Scientist: The target is an ArsR family transcriptional regulator from Halococcus, possibly just one domain.

Target sequence: MTAFSESVEQQRFDRLMSLSPSAKLVFVVLQNDHPLTTQEIHEETLLPPRTARYALNKLTDADIINKRVNPHEPRSQLYTPQPVAER

Starting nanobody, numbered sequentially along its chain: QVQLQESGGGLVQAGGSLRLSCAASGSVSSIQVMGWYRQAPGKLRELVAAILSDGGEYYADSVKGRFTISRDNAKNTVYLQMNSLKAEDTAVYYCNALAPLGPRLGDYWGQGTQVTVSS

Predicted structure:
């Protein structure tokens, strides 16, 4: 392994590219507008709520986005993107 | 890179129909999502229809049942069939593609086509 073969951000990008088109759509919406709730993501992506939640779970499990409790509505989650590789 | 060219806009009476086309060129095999956004004067640009590379089609509630998105892979062209048009549909319609741009995932935009619905 070279000292600079892959960064954490490059690894995130690679994992993102292996996910579904719906997960990629959710991620780009979050890159452009964050933090967002699950409802806001459904509205901005047009994905059905179940599809949006599934995409959010896949992104969270792949360590591409962060999930935290919404302090104003604790039964709801807020999502933010983590950095992916950019030039 | 991906380049997008919209066509098919124009003036139409309420209740009428239009079909918008968006021809994609360049790195078209990499496109993950194609969609139509619209922007009316004084309003934010909004996504009205999307077609995903896995075949999923999704619509804003305001256009559901009236608009149909479709794709012709042989022509690398996405269409928006707009039926039962209303004055509220008046906007500039933009084609959008979500595709890789180097080591990132980015949005590509057409220049837009005007749709005007008269009563």

Where does the nanobody sit?

Colleague: On a helical surface that includes the target's Pro21, Lys24, Leu25 and Val28, and on loops around its Leu46 and Arg87. Every structure and change in binding discussed here is a prediction, not a measurement.

Scientist: What does Val33Ala do in CDR1?

Colleague: Predicted binding stays about level. Valine only grazes the target's Pro21 and Leu25, so there seems little to lose, although alanine makes no steady contact. We keep the starting design.

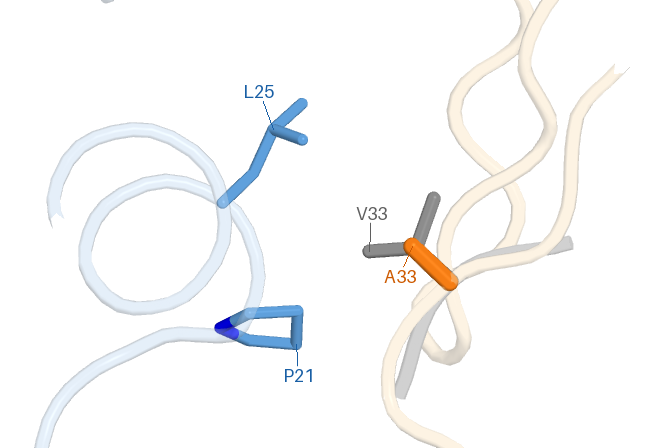
Val33Ala beside the target's Pro21 and Leu25, with the old side chain gray, the new orange and target residues blue. Each close-up shows one of several predicted models, with close polar atoms joined by dashes; the text follows the consensus of the predictions, so the two can differ.

Scientist: How about Gln32Glu in CDR1 with Tyr58Leu in CDR2?

Colleague: The pair is predicted to boost binding and becomes the current lead. Glutamine's hydrogen bond to the target's Lys24 becomes a salt bridge with negatively charged glutamate. Leucine keeps tyrosine's packing against the target's Leu46 and Leu47 but loses Pro48. Charge pairing may help, though neither substitution is tested alone.

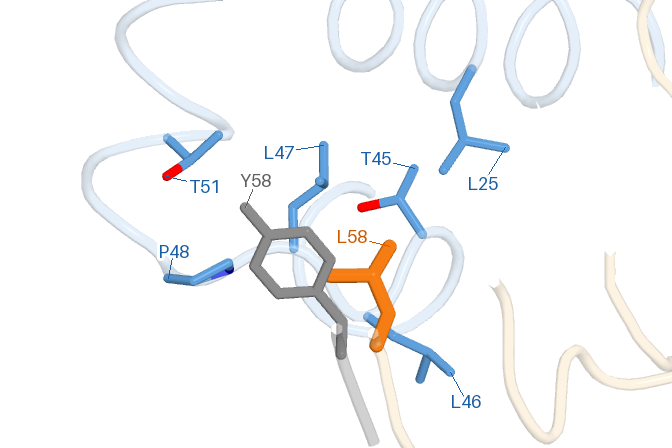
Tyr58Leu near the target's Leu46, Leu47 and Pro48.

Scientist: And Arg104Lys with Leu105Tyr, in CDR3?

Colleague: That mutant is far less likely to bind, by the model, and has no reliable pose. In the current lead, Arg104 lies against the target's Arg87, and Leu105 against its Met17 and Val28. Either substitution could be responsible.

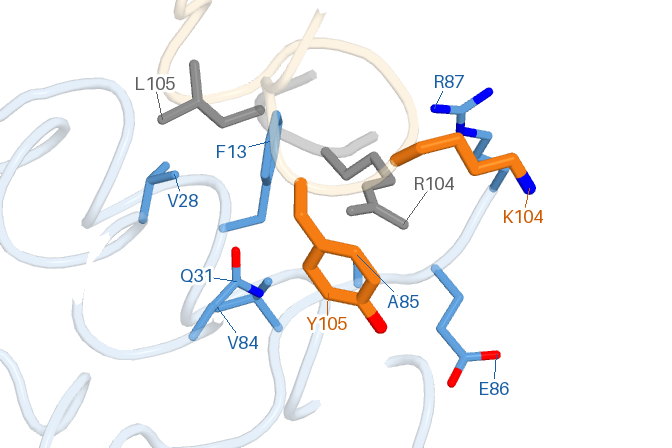
Arg104Lys and Leu105Tyr, overlaid on the earlier pose, near the target's Val28 and Arg87.

Scientist: What if Arg104Lys comes with Val33Thr?

Colleague: This is also predicted to diminish binding sharply, leaving the pose uncertain. Threonine puts a hydroxyl where valine brushes the target's Pro21. Lysine is the common suspect in both pairs, but it never appears alone.

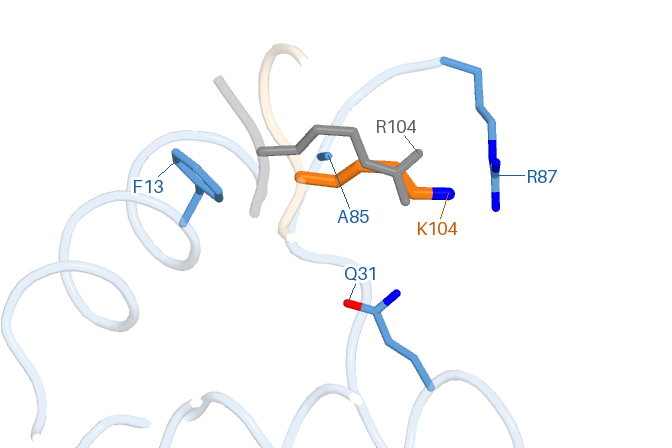
Arg104Lys near the target's Ala85 and Arg87.

Scientist: What about Leu98Gly in CDR3?

Colleague: The model makes binding much less likely and finds no convincing placement. Leucine rests on the target's Leu25 and Val28, and removing its side chain presumably strips away important hydrophobic packing.

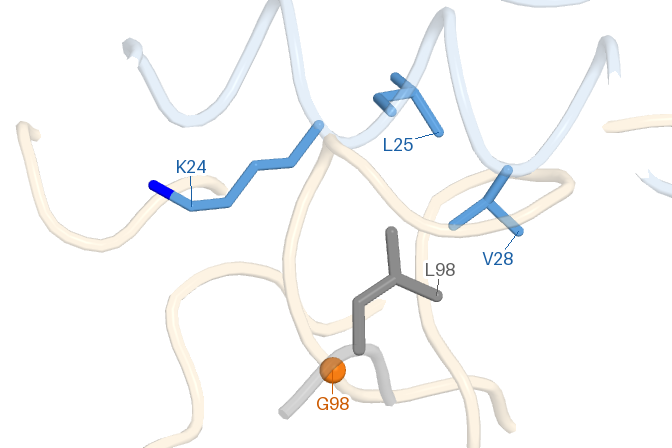
Leu98Gly, overlaid on the earlier pose, beside the target's Leu25 and Val28.

Scientist: And Leu58Thr with Leu101Ile?

Colleague: Together they are predicted to diminish binding greatly, with no dependable pose. Leu58 covers the target's Leu46 and Leu47, which may suit a short, polar threonine poorly. Leu101 in CDR3 has no steady target contact, but its substitution could matter too.

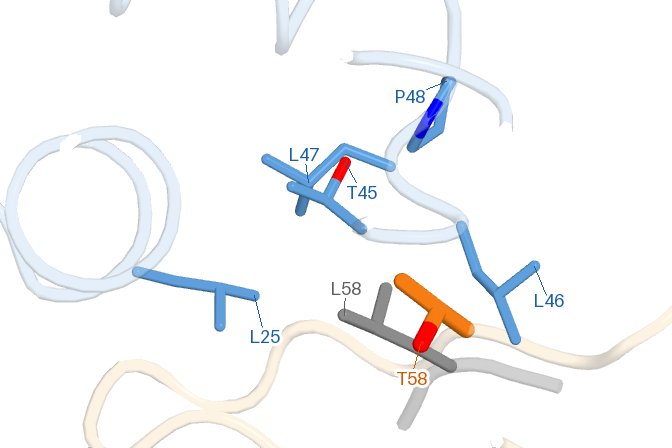
Leu58Thr near the target's Leu46 and Leu47.

Scientist: What does Leu101Ala do alone?

Colleague: It leaves the nanobody less likely to bind, by the model. Neither side chain holds a lasting contact with the target, so the contacts don't explain the loss.

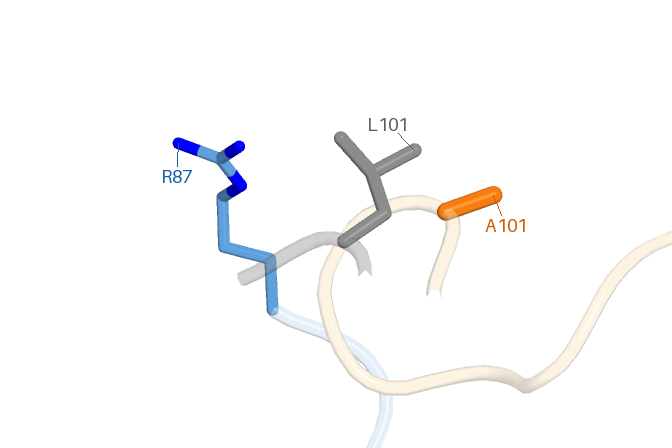
Leu101Ala with the target's Arg87.

Scientist: How does Leu105Trp fare?

Colleague: It is predicted to diminish binding. Tryptophan keeps leucine's contacts with the target's Met17 and Val28 and adds Leu16, Lys24 and Phe27. Touching more need not mean fitting better, and the large ring may be awkward here.

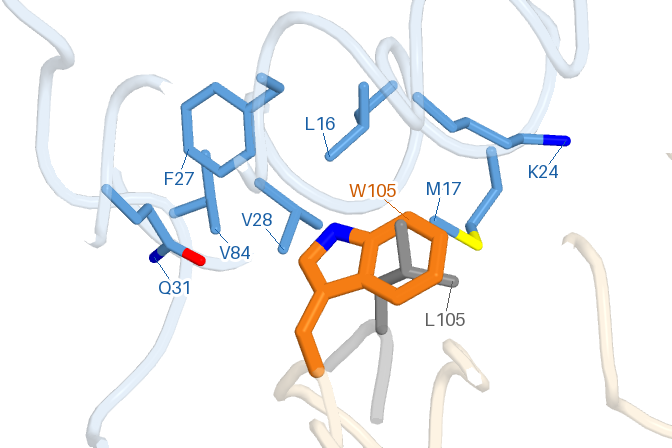
Leu105Trp among the target's Leu16, Met17, Lys24, Phe27 and Val28.

Scientist: And Leu52Gln in CDR2?

Colleague: Binding becomes far less likely in the model, which cannot settle on a pose. Leucine only skims the target's Pro21 and Ser22. A polar amide may be unwelcome there, but such light contacts hardly explain the size of the effect.

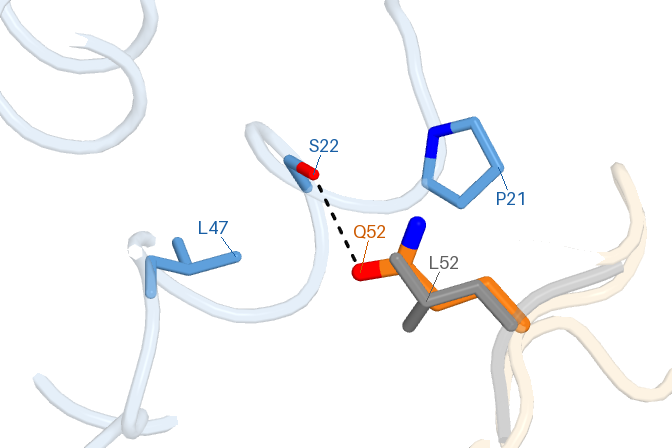
Leu52Gln beside the target's Pro21 and Ser22.

Scientist: What happens with Pro100Ala in CDR3?

Colleague: The mutant is more likely to bind, by the model, and is now the current lead. Alanine keeps proline's contact with the target's Met17, while the nanobody's Asp54 gains packing against Pro21 and its Leu105 against Leu16. Removing proline's backbone constraint may let the loop settle better.

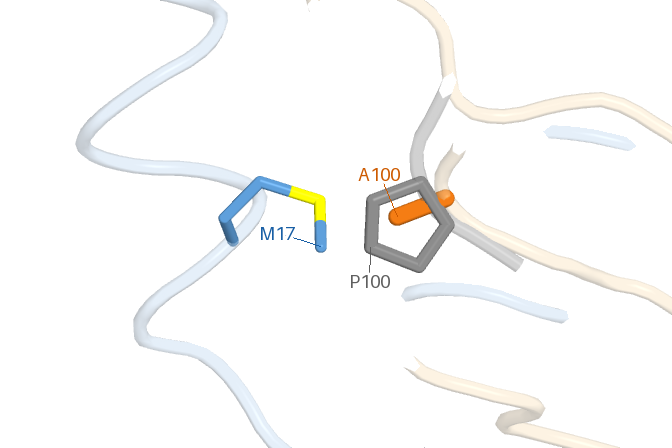
Pro100Ala beside the target's Met17.

Scientist: What about Tyr59Phe in CDR2?

Colleague: Predicted binding is essentially unchanged, so the current lead stays. Both rings merely brush the target's Leu46, and the hydroxyl appears dispensable.

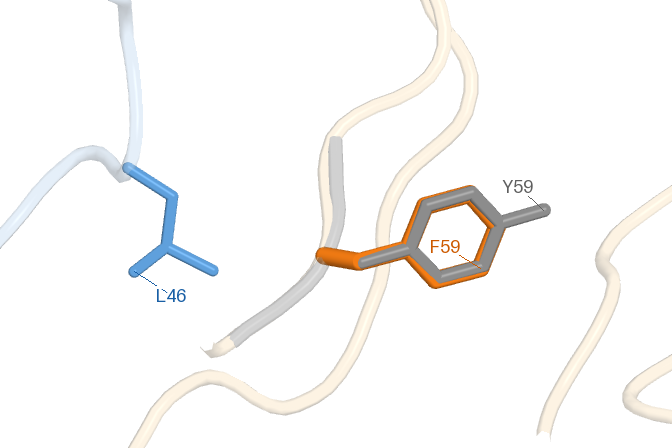
Tyr59Phe near the target's Leu46.

Scientist: And Tyr59Lys?

Colleague: Again the model finds binding about as likely, and we keep tyrosine. Lysine makes the same faint contact with the target's Leu46, suggesting a peripheral position that tolerates even a charge.

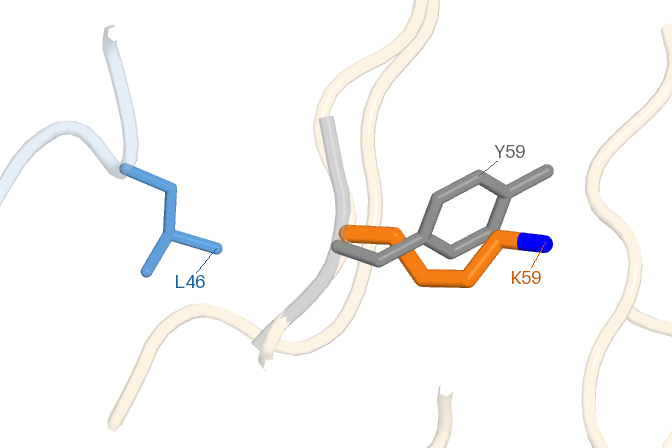
Tyr59Lys near the target's Leu46.

Scientist: What does Leu98His do?

Colleague: It is predicted to diminish binding severely, and no trustworthy pose emerges. Histidine offers a polar ring where leucine meets the target's Leu25 and Val28. Taken with glycine, this suggests the position needs both bulk and nonpolar character.

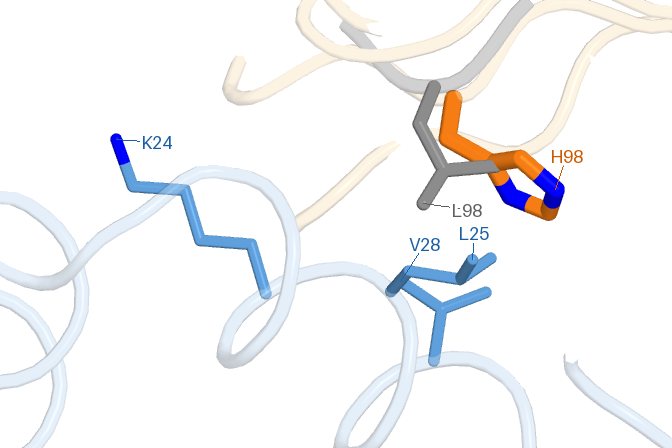
Leu98His beside the target's Leu25 and Val28.

Scientist: How about Asp107Asn in CDR3?

Colleague: It is predicted to boost binding greatly and becomes the current lead. Aspartate touches the target's Val28 and hydrogen bonds to its Asn32, whereas asparagine bonds to both Gln31 and Asn32. A neutral amide can donate as well as accept hydrogen bonds, which probably suits those two amides. Packing shifts too: the nanobody's Val33 gains the target's Lys24 and Leu25, and its Glu32 gains Met17, while its Leu98 and Leu105 lose some contacts.

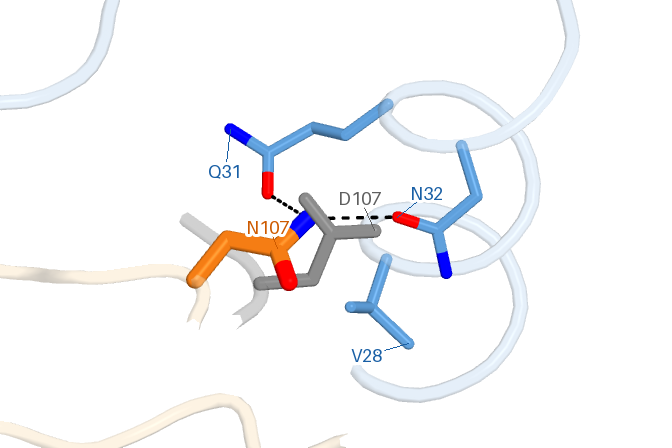
Asp107Asn, with the old binder overlaid on the new pose, near the target's Val28, Gln31 and Asn32.

Scientist: And Pro103Phe with Asn107Ile?

Colleague: That mutant is much less likely to bind, by the model. Proline's backbone hydrogen bond to the target's Gln10 disappears, and phenylalanine only grazes its Asp14. Isoleucine trades both of asparagine's hydrogen bonds for packing against the target's Phe27, Val28 and Gln31. Either loss could matter.

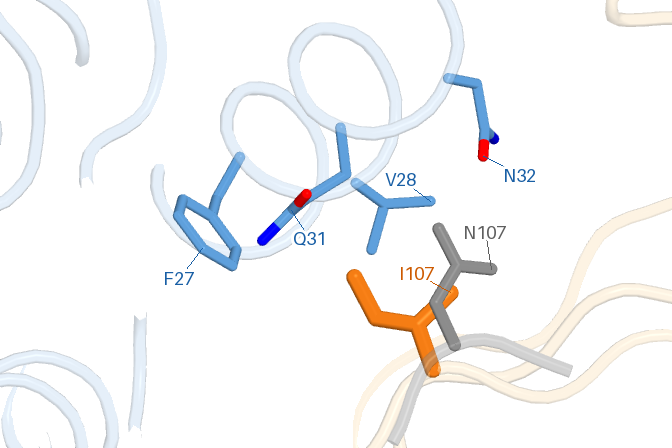
Asn107Ile among the target's Phe27, Val28, Gln31 and Asn32.

Scientist: What about Asn107Gln?

Colleague: It is predicted to diminish binding substantially. Glutamine lies against the target's Val28 without either hydrogen bond, and the nanobody's Val33 loses the target's Lys24 and Leu25. One extra carbon apparently puts the amide out of position.

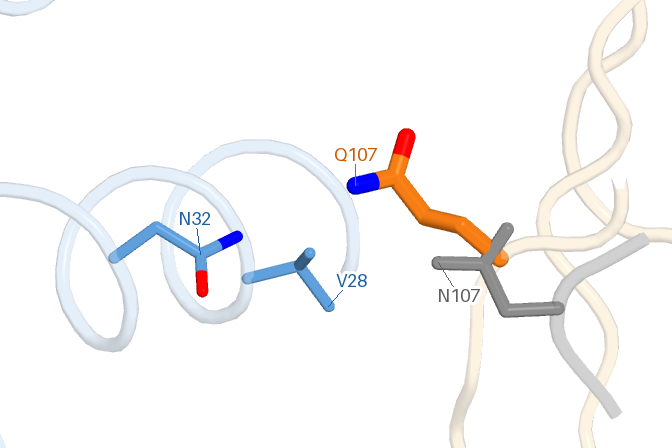
Asn107Gln, with the old binder overlaid on the new pose, near the target's Val28 and Asn32.

Scientist: And Asn107Leu?

Colleague: By the model, binding is again far less likely. Leucine touches the target's Val28 and Gln31, but its side chain cannot hydrogen bond. The nanobody's Tyr37 also loses its bond to the target's Asn32, and new bonds from its Trp109 and Arg104 don't seem to compensate.

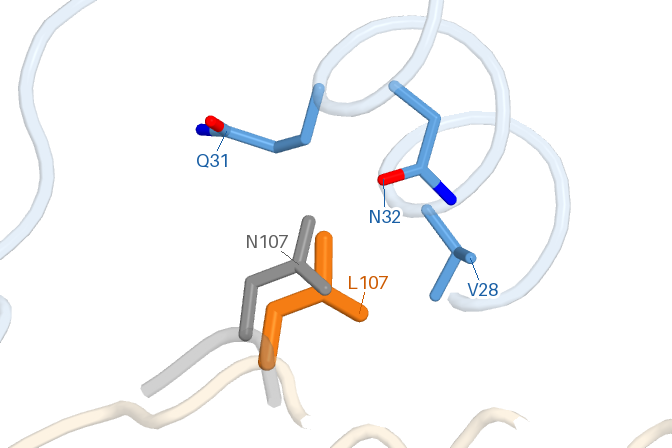
Asn107Leu near the target's Val28, Gln31 and Asn32.

Scientist: What does Arg104Tyr do?

Colleague: It makes little difference to predicted binding, so arginine stays. Both side chains lie against the target's Arg87. Positive charge seems unnecessary, and perhaps a flat group, which lysine lacks, is what counts.

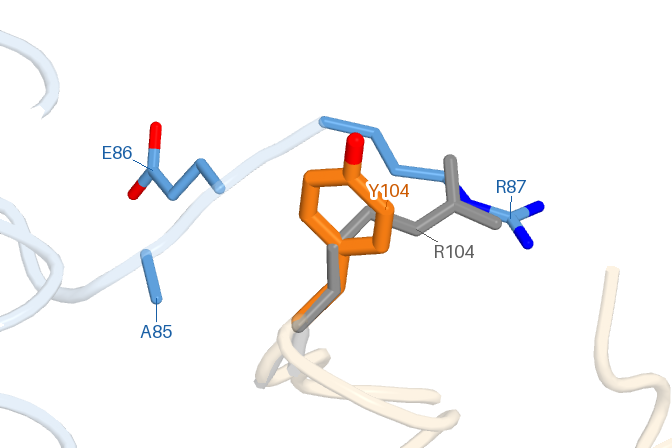
Arg104Tyr near the target's Ala85, Glu86 and Arg87.

Scientist: And Asp54Phe in CDR2?

Colleague: The model makes that mutant far less likely to bind and cannot place it reliably. Aspartate sits against the target's Pro21, where a bulky ring may not fit, though losing the charge could also matter.

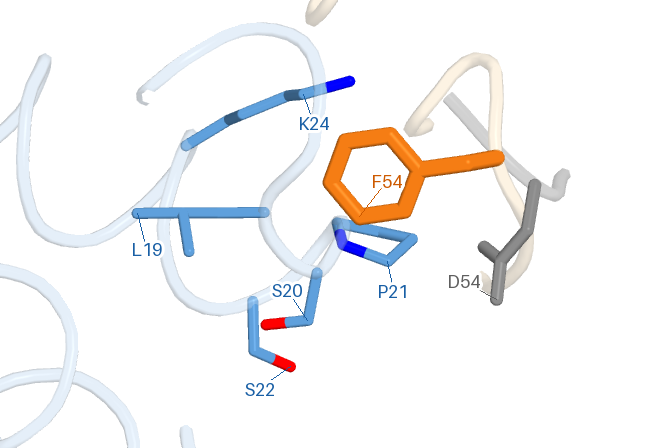
Asp54Phe, overlaid on the earlier pose, near the target's Ser20, Pro21 and Ser22.

Scientist: Which design comes out best overall?

Colleague: The one carrying Gln32Glu, Tyr58Leu, Pro100Ala and Asp107Asn. It is far more likely to bind than the start, by the model, and its interface is predicted with confidence.

Final sequence: QVQLQESGGGLVQAGGSLRLSCAASGSVSSIEVMGWYRQAPGKLRELVAAILSDGGELYADSVKGRFTISRDNAKNTVYLQMNSLKAEDTAVYYCNALAALGPRLGNYWGQGTQVTVSS

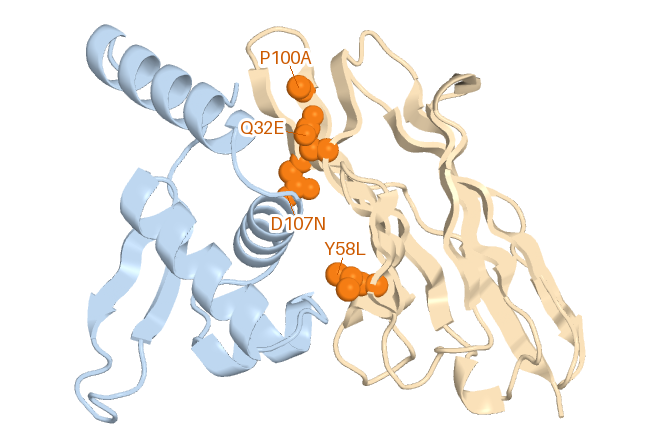
The final complex, with the target pale blue, the nanobody pale orange and side chains that differ from the start as orange spheres.

Scientist: So what does this target want from a binder?

Colleague: The predictions favor a short, neutral amide at nanobody position 107, bonding to the target's Gln31 and Asn32. That Asn32 also takes hydrogen bonds from the nanobody's Tyr37, Arg45 and Asn96. They favor leucine at 98 against the target's Val28, and at 105, which ends up against its Phe13 and Val84, with alanine at 100.

The best design also pairs Glu32 with the target's Lys24 and sets Leu58 against its Leu47, though these two share their credit. Nonpolar Val33 and Leu52 meet the target's Leu25, and Asp54 meets its Pro21. Position 59 looks permissive, and 104 accepts arginine or tyrosine.

In the nanobody, the predictions argue against a longer amide or a hydrophobic side chain at 107, glycine or histidine at 98, glutamine at 52, large rings at 54 or 105, and trimming Leu101 to alanine.